Substitutions in a nanobody against a bacterial DUF2442 protein

How can one small protein surface accommodate exposed hydrophobic groups, polar side chains and charges of both signs? That was the problem posed by this site on a bacterial DUF2442 domain-containing protein, where a helical stretch carrying a phenylalanine lay beside strands and loops bearing arginine, glutamate and aspartate. The structures and binding effects described here were computed, so they are plausible estimates rather than measurements.

Target sequence: MREYYDEKIKDIVFVASEIICAKSVEPLENYRLLITFSNCEKKVYDALALLEKPNFAPLKNKAFFNTARVECGTVVWNDELDLCPEDLWEKSKTI

Starting nanobody: QVQLVESGGGLVQAGGSLRLSCAASGFTSSIIVSAWYRQAPGKEREWVAAINYRYDEPKYADSVKGRFTISRDNAKNTVYLQMNSLKPEDTAVYYCYVYTDYDYWGQGTQVTVSA

Co-folded model of the target and the binder:
Amino acid sequence: MREYYDEKIKDIVFVASEIICAKSVEPLENYRLLITFSNCEKKVYDALALLEKPNFAPLKNKAFFNTARVECGTVVWNDELDLCPEDLWEKSKTI
Amino acid sequence: QVQLVESGGGLVQAGGSLRLSCAASGFTSSIIVSAWYRQAPGKEREWVAAINYRYDEPKYADSVKGRFTISRDNAKNTVYLQMNSLKPEDTAVYYCYVYTDYDYWGQGTQVTVSA
């Protein structure tokens, strides 16, 4: 959130940065996720490289991967397996 | 010894319903996901539905959304698939699947939907 003085109204105006977060997720083939963000944009996140990390290896199980859900603005599978919110927006590709 | 026993398959006319059951026993690790898969003749086995045990939240393949419901009864260690509005395209062998730190598959139960 940013503040600036607006000379037309002679008062302080709060200019909130748009908070973009995940709103829904649909798993796709080949370990990809279709993510709808709070600004209504849809982007595809490729999780394949993430699965090479030991902590994320259980998501190679497609049934488990397919239970992806949005919680608190990001994609989660359980208490220990979630995606970094910043990575969702930055690393996903617009369709 | 881990066992998954499916039941409830059979022959039904299009538009009908069936309820599949998968009784699970012998697990020593916590279940992460239970799921149903199916395999039609000449096709690859495909995921149908899953339920995440942490959130108790079901998920469905697009081809069955609104028609099938996965659920579980923890007291009976049983997972169910309620199949409504069945179509001939749903004809397949249906497999119960449970994921812990290992993959466990049932033997399969045949579902045949006649036109």

Residues are numbered sequentially along each chain, not by an antibody scheme. Each mutant was compared with the parent, the best design up to that point. Substituted residues always belong to the nanobody, and the residues they touched belong to the target.

The first mutant combined Tyr55Asn in CDR2 with Tyr97Thr and Tyr99Ile in CDR3. Tyr55 had rested on Arg69, Val76 and Asn78 and hydrogen-bonded to Glu71. Tyr97 had bonded to Asn61 and touched Ala63, while Tyr99 lay against Asn61 and Phe64. The mutant outperformed the starting design in silico and became the parent. Asn55 retained only Arg69, Thr97 grazed Asn61, and Ile99 kept both partners. The nanobody's framework Tyr37 gained hydrogen bonds to the target's Asn61 and Lys62 backbone, so smaller CDR3 side chains may have let the helix settle differently.

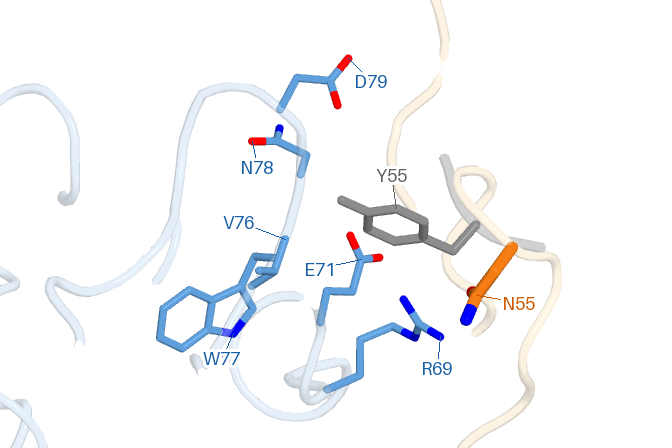
Tyr55Asn near the target's Arg69, Glu71 and Val76, with the old side chain gray, the new one orange and target residues blue. These views use one predicted model apiece and draw its polar contacts as dashes; the description keeps to bonds found in a majority of the models.

Next came Val33Lys in CDR1, with Asn52Ser and Arg54His in CDR2. Val33 had touched Phe64, and Asn52 had hydrogen-bonded to Thr67 and the Trp77 backbone. Arg54 had formed salt bridges with Glu71 and Asp79, despite lying near the positive Arg69. Predicted binding was far weaker, and no reliable placement emerged. A charge beside Phe64 or a serine too short to bridge both partners could have been responsible.

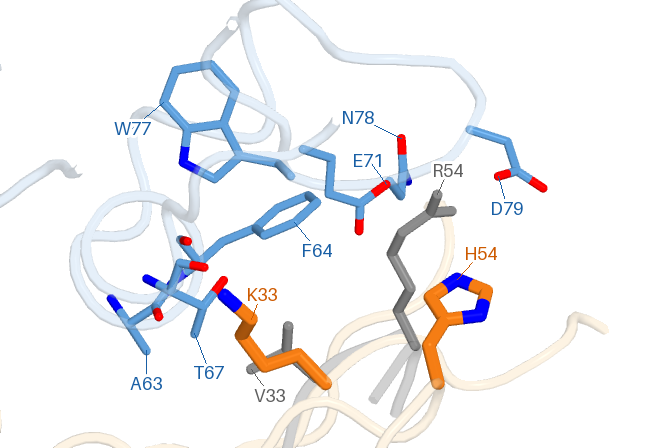
Arg54His and Val33Lys, laid onto the parent's pose, near the target's Phe64, Glu71 and Asp79.

Glu57Asp and Lys59Tyr in CDR2 were tried with Ile99Trp. Glu57 had paired with Arg69, Lys59 had lain on Thr67 and bonded to the Ala68 backbone, and Ile99 had touched Asn61 and Phe64. The combination was expected to hurt. Asp57, one carbon shorter, hardly reached Arg69, and Tyr59 bonded to the Thr67 backbone instead. Trp99 added Pro58, but that apparently did not repay the loss of the salt bridge and the recently gained bonds of the nanobody's Tyr37.

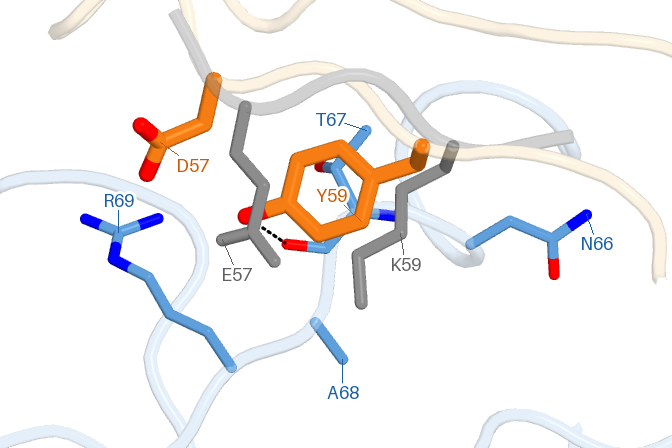
Lys59Tyr and Glu57Asp beside the target's Thr67, Ala68 and Arg69.

Another mutant carried Ile32Val in CDR1, the reversion Asn55Tyr, and Asp103Ser in CDR3. The old residues had contacted Phe64, Arg69 and Asn61, respectively. This set was predicted to be neutral, and the parent was kept. Val32 still touched Phe64, and Ser103 still hydrogen-bonded to Asn61, suggesting that smaller residues could do both jobs. Tyr55 added Glu71 and a bond to the Val76 backbone, with no net gain for the set.

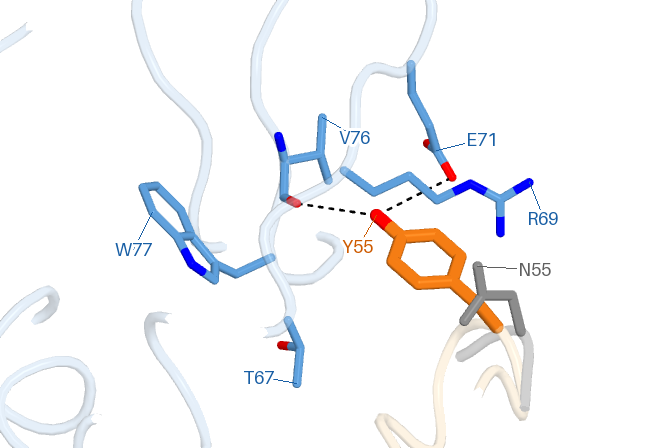
Asn55Tyr near the target's Arg69, Glu71 and Val76.

Arg54Lys, Lys59Arg and Ile99Tyr followed. Arg54 had bridged Glu71 and Asp79, Lys59 had engaged Thr67 and the Ala68 backbone, and Ile99 had met Asn61 and Phe64. Predicted binding was essentially unchanged, so the parent stayed. Lys54 kept only Asp79, and Tyr99 traded Phe64 for Pro58. Arg59 reproduced the lysine's contacts, as might be expected of another long hydrogen-bond donor. The nanobody's Glu57 lost its salt bridge, so that pairing alone probably did not decide outcomes.

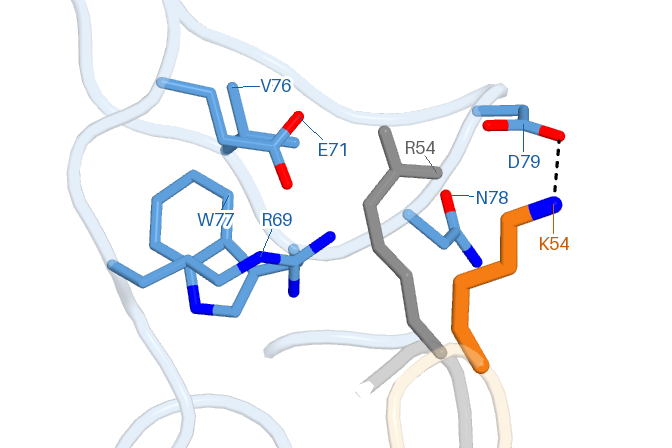
Arg54Lys near the target's Glu71, Asn78 and Asp79.

Ile32Met and Val33Tyr altered the CDR1 pair that lay against Phe64, while Arg54Asn replaced the partner of Glu71 and Asp79. Together they were predicted to be strongly deleterious. The nanobody could not be placed with confidence, leaving the cause open, though a tyrosine may have been too bulky for the valine's space.

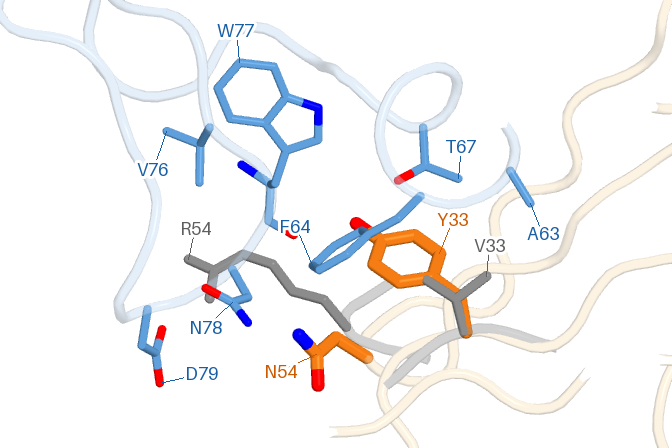
Arg54Asn and Val33Tyr, laid onto the parent's pose, near the target's Ala63, Phe64 and Asp79.

Arg54Tyr, Asn55Phe and Ile99Phe introduced three aromatic rings. Arg54 had sat among Arg69, Glu71, Val76, Asn78 and Asp79, Asn55 had touched only Arg69, and Ile99 had touched Asn61 and Phe64. The substitutions were predicted to stabilize the complex, and this mutant became the parent. Tyr54 lay on Asn78 and Asp79, Phe55 spread across Arg69, Glu71, Val76 and Trp77, and Phe99 added Pro58. Charged side chains have hydrocarbon stems on which rings can rest. Broader packing and relief of the arginine–arginine repulsion plausibly outweighed the lost salt bridges, though no single substitution could be credited.

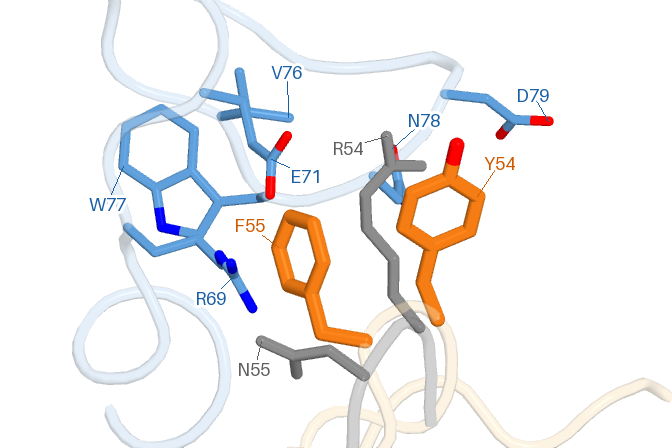
Arg54Tyr and Asn55Phe beside the target's Arg69, Glu71, Val76, Trp77, Asn78 and Asp79.

Val33Leu, Tyr54Leu and Lys59Tyr were then made on this parent. Val33 had contacted Ala63 and Phe64, Tyr54 had covered Asn78 and Asp79, and Lys59 had bonded to the Ala68 backbone. The mutant underperformed badly in silico. Both leucines kept their predecessors' partners, Tyr59 again switched to the Thr67 backbone, and the nanobody's Phe55 lost Glu71. These modest shifts did not explain so large a drop.

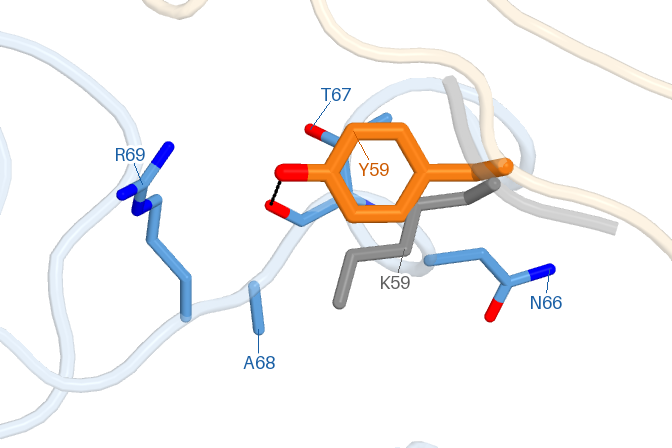
Lys59Tyr beside the target's Asn66, Thr67, Ala68 and Arg69.

Tyr54Ser, Phe55Gly and Phe99Leu replaced the rings that had covered the Asn78–Asp79 loop, the strand surface around Arg69, and the patch from Pro58 to Phe64. This was expected to hurt greatly, and no dependable binding geometry was found. Serine and glycine presumably left CDR2 with too little surface to pack, and glycine may also have loosened the loop.

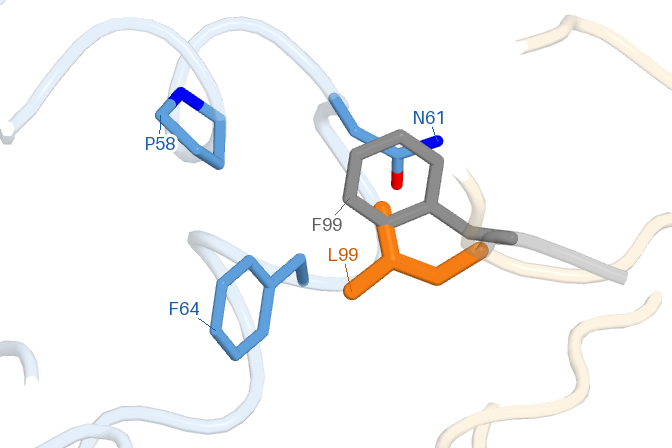
Phe99Leu, laid onto the parent's pose, near the target's Pro58, Asn61 and Phe64.

The next set was Tyr54Phe, Phe99Arg and Asp103Asn. Tyr54 had rested on Asn78 and Asp79, Phe99 on Pro58, Asn61 and Phe64, and Asp103 had hydrogen-bonded to Asn61. Predicted binding fell sharply, and the nanobody's position became uncertain. Arginine seemed a poor match for a largely nonpolar patch, although the two subtler substitutions could not be cleared.

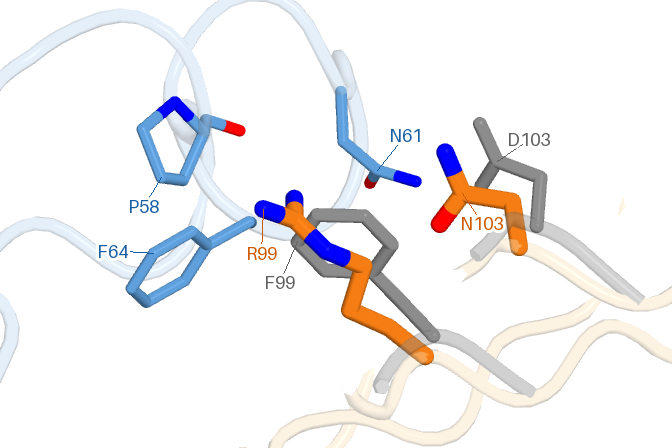
Phe99Arg and Asp103Asn, laid onto the parent's pose, near the target's Pro58, Asn61 and Phe64.

Ala35Trp in CDR1 and Ala50Arg in CDR2 were combined with Phe55Val. Both alanines had just brushed Ala63, with Ala50 also near Thr67, while Phe55 had spanned Arg69, Glu71, Val76 and Trp77. The set was predicted to destabilize the complex severely, and it yielded no trustworthy arrangement. A lightly touching alanine need not mean spare room, and the large replacements may have obstructed the target's helix.

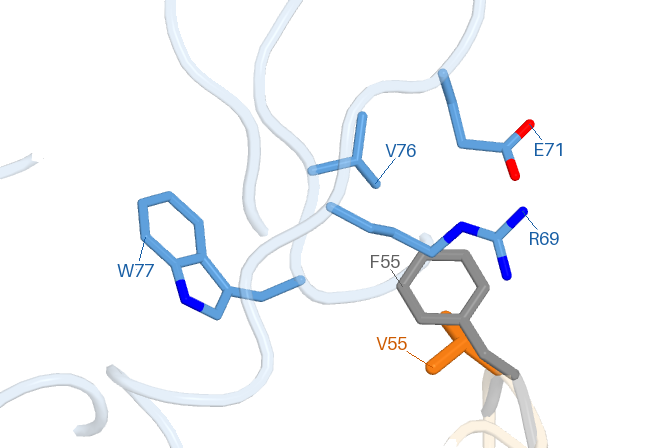
Phe55Val, laid onto the parent's pose, near the target's Arg69, Glu71, Val76 and Trp77.

Ile32Tyr, Asn52Asp and Glu57Asn came next. Ile32 had touched Phe64, Asn52 had bonded to Thr67 and the Trp77 backbone, and Glu57 had formed a salt bridge with Arg69. In silico, the mutant underperformed by a wide margin. Tyr32 reached Pro58, but the nanobody's Phe99 lost Phe64, and the neutral Asn57 merely touched Arg69. Asp52 lost both hydrogen bonds, probably because a carboxylate cannot donate them as an amide can.

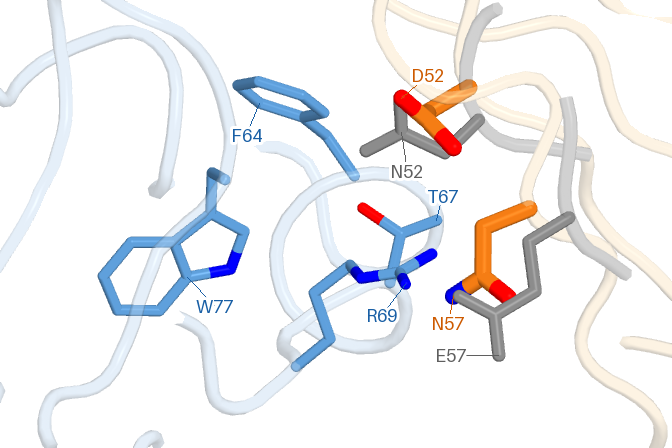
Asn52Asp and Glu57Asn near the target's Thr67, Arg69 and Trp77.

Ala35Ser, Phe55Ile and Lys59Glu changed a marginal contact with Ala63, the ring over the strands, and the donor to the Ala68 backbone. They were predicted to be highly deleterious. Ser35 stayed marginal, Ile55 kept Arg69 and Trp77 but lost Glu71 and Val76, and Glu59 touched only Thr67. Reduced coverage and an acid unable to donate to a backbone carbonyl were both likely costs.

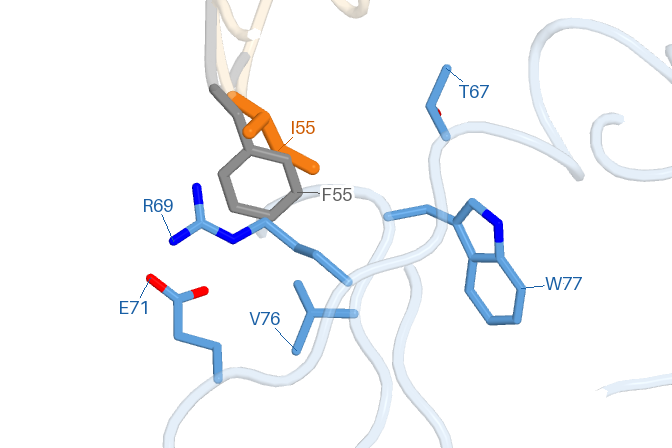
Phe55Ile beside the target's Arg69, Glu71, Val76 and Trp77.

Val33Phe, Asn52Gln and Phe99Tyr each enlarged a side chain. Val33 had met Ala63 and Phe64, Asn52 had linked Thr67 to Trp77, and Phe99 had covered Pro58, Asn61 and Phe64. Predicted binding was much weaker, with no well-defined complex. Tyrosine had been accommodated at position 99 before, so crowding at 33 or an overlong amide at 52 seemed the likelier cause.

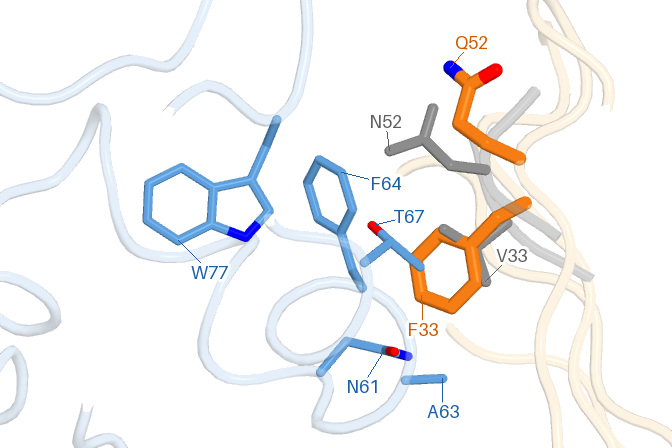
Asn52Gln and Val33Phe, laid onto the parent's pose, near the target's Ala63, Phe64, Thr67 and Trp77.

Asn52Asp, Tyr54Arg and Phe55Tyr were confined to CDR2, where the old residues had bonded to Thr67 and Trp77, covered Asn78 and Asp79, and rested on the strands. The trio was expected to hurt considerably, and no convincing placement resulted. Arg54 and Tyr55 had coexisted in the starting design, which pointed toward Asp52 without proving it responsible.

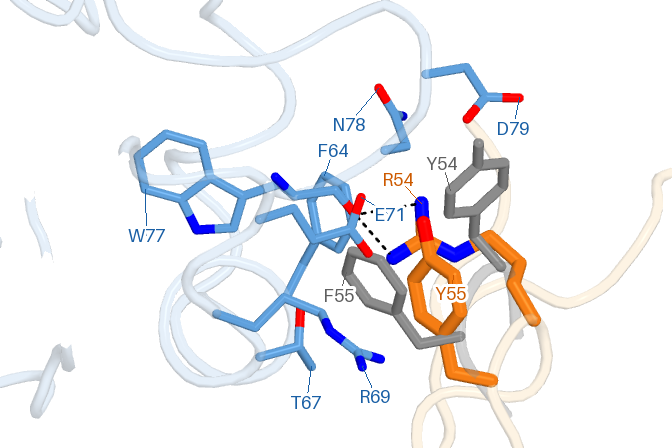
Phe55Tyr and Tyr54Arg near the target's Arg69, Glu71, Asn78 and Asp79.

Val33Ile, Phe55Met and Phe99Tyr were also tried together. Val33 had touched Ala63 and Phe64, Phe55 had lain across Arg69, Glu71, Val76 and Trp77, and Phe99 had covered Pro58, Asn61 and Phe64. Predicted binding was weaker. Ile33 and Tyr99 preserved their partners, whereas Met55 lost Glu71 and Val76. A flexible chain apparently covered this surface less well than a flat ring.

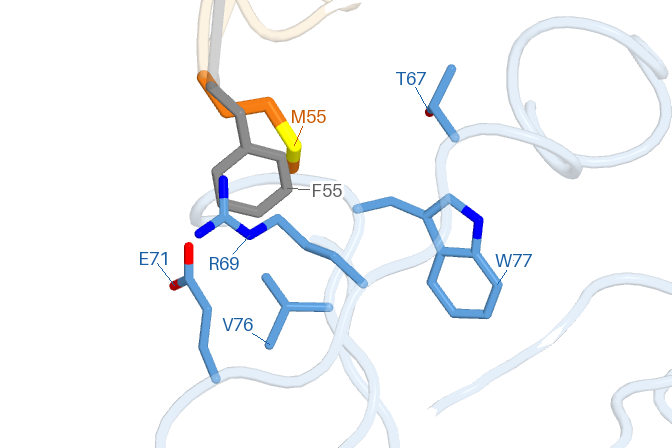
Phe55Met beside the target's Arg69, Glu71, Val76 and Trp77.

The best design overall was the mutant that introduced three aromatic rings. It differed from the start by Arg54Tyr, Tyr55Phe, Tyr97Thr and Tyr99Phe, and its predicted binding was far stronger, with a confidently modelled interface.

Final nanobody: QVQLVESGGGLVQAGGSLRLSCAASGFTSSIIVSAWYRQAPGKEREWVAAINYYFDEPKYADSVKGRFTISRDNAKNTVYLQMNSLKPEDTAVYYCTVFTDYDYWGQGTQVTVSA

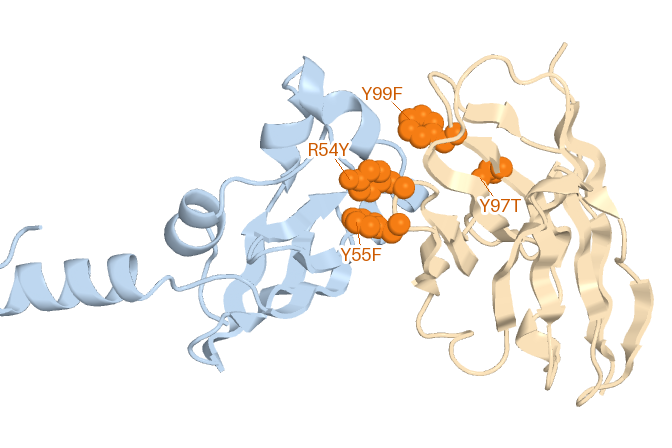
The whole final complex, with the target pale blue, the nanobody pale orange and the side chains that differ from the start as orange spheres.

Because substitutions always came in groups, preferences at single positions remained inferences. Over the target's helical stretch, the predictions favored compact hydrophobic residues at nanobody positions 32 and 33 against Phe64, and phenylalanine at 99 against Pro58, Asn61 and Phe64. The nanobody's Tyr37 and Trp47 cradled the target's Ala63, with small residues at 35, 50 and 97 nearby and a hydrogen-bonding side chain at 103 for the target's Asn61.

In CDR2, the predictions favored asparagine at 52 to bridge the target's Thr67 and Trp77, tyrosine at 54 over Asn78 and Asp79, and phenylalanine at 55 across the strands. They also favored glutamate at 57 to reach the target's Arg69 and a long, basic donor at 59 for its Ala68 backbone. Mutants fared poorly in silico when they enlarged positions 33, 35 or 50, replaced Asn52, put a charge at 99 or an acid or ring at 59, or gave up the ring at 55 once it was paired with Tyr54.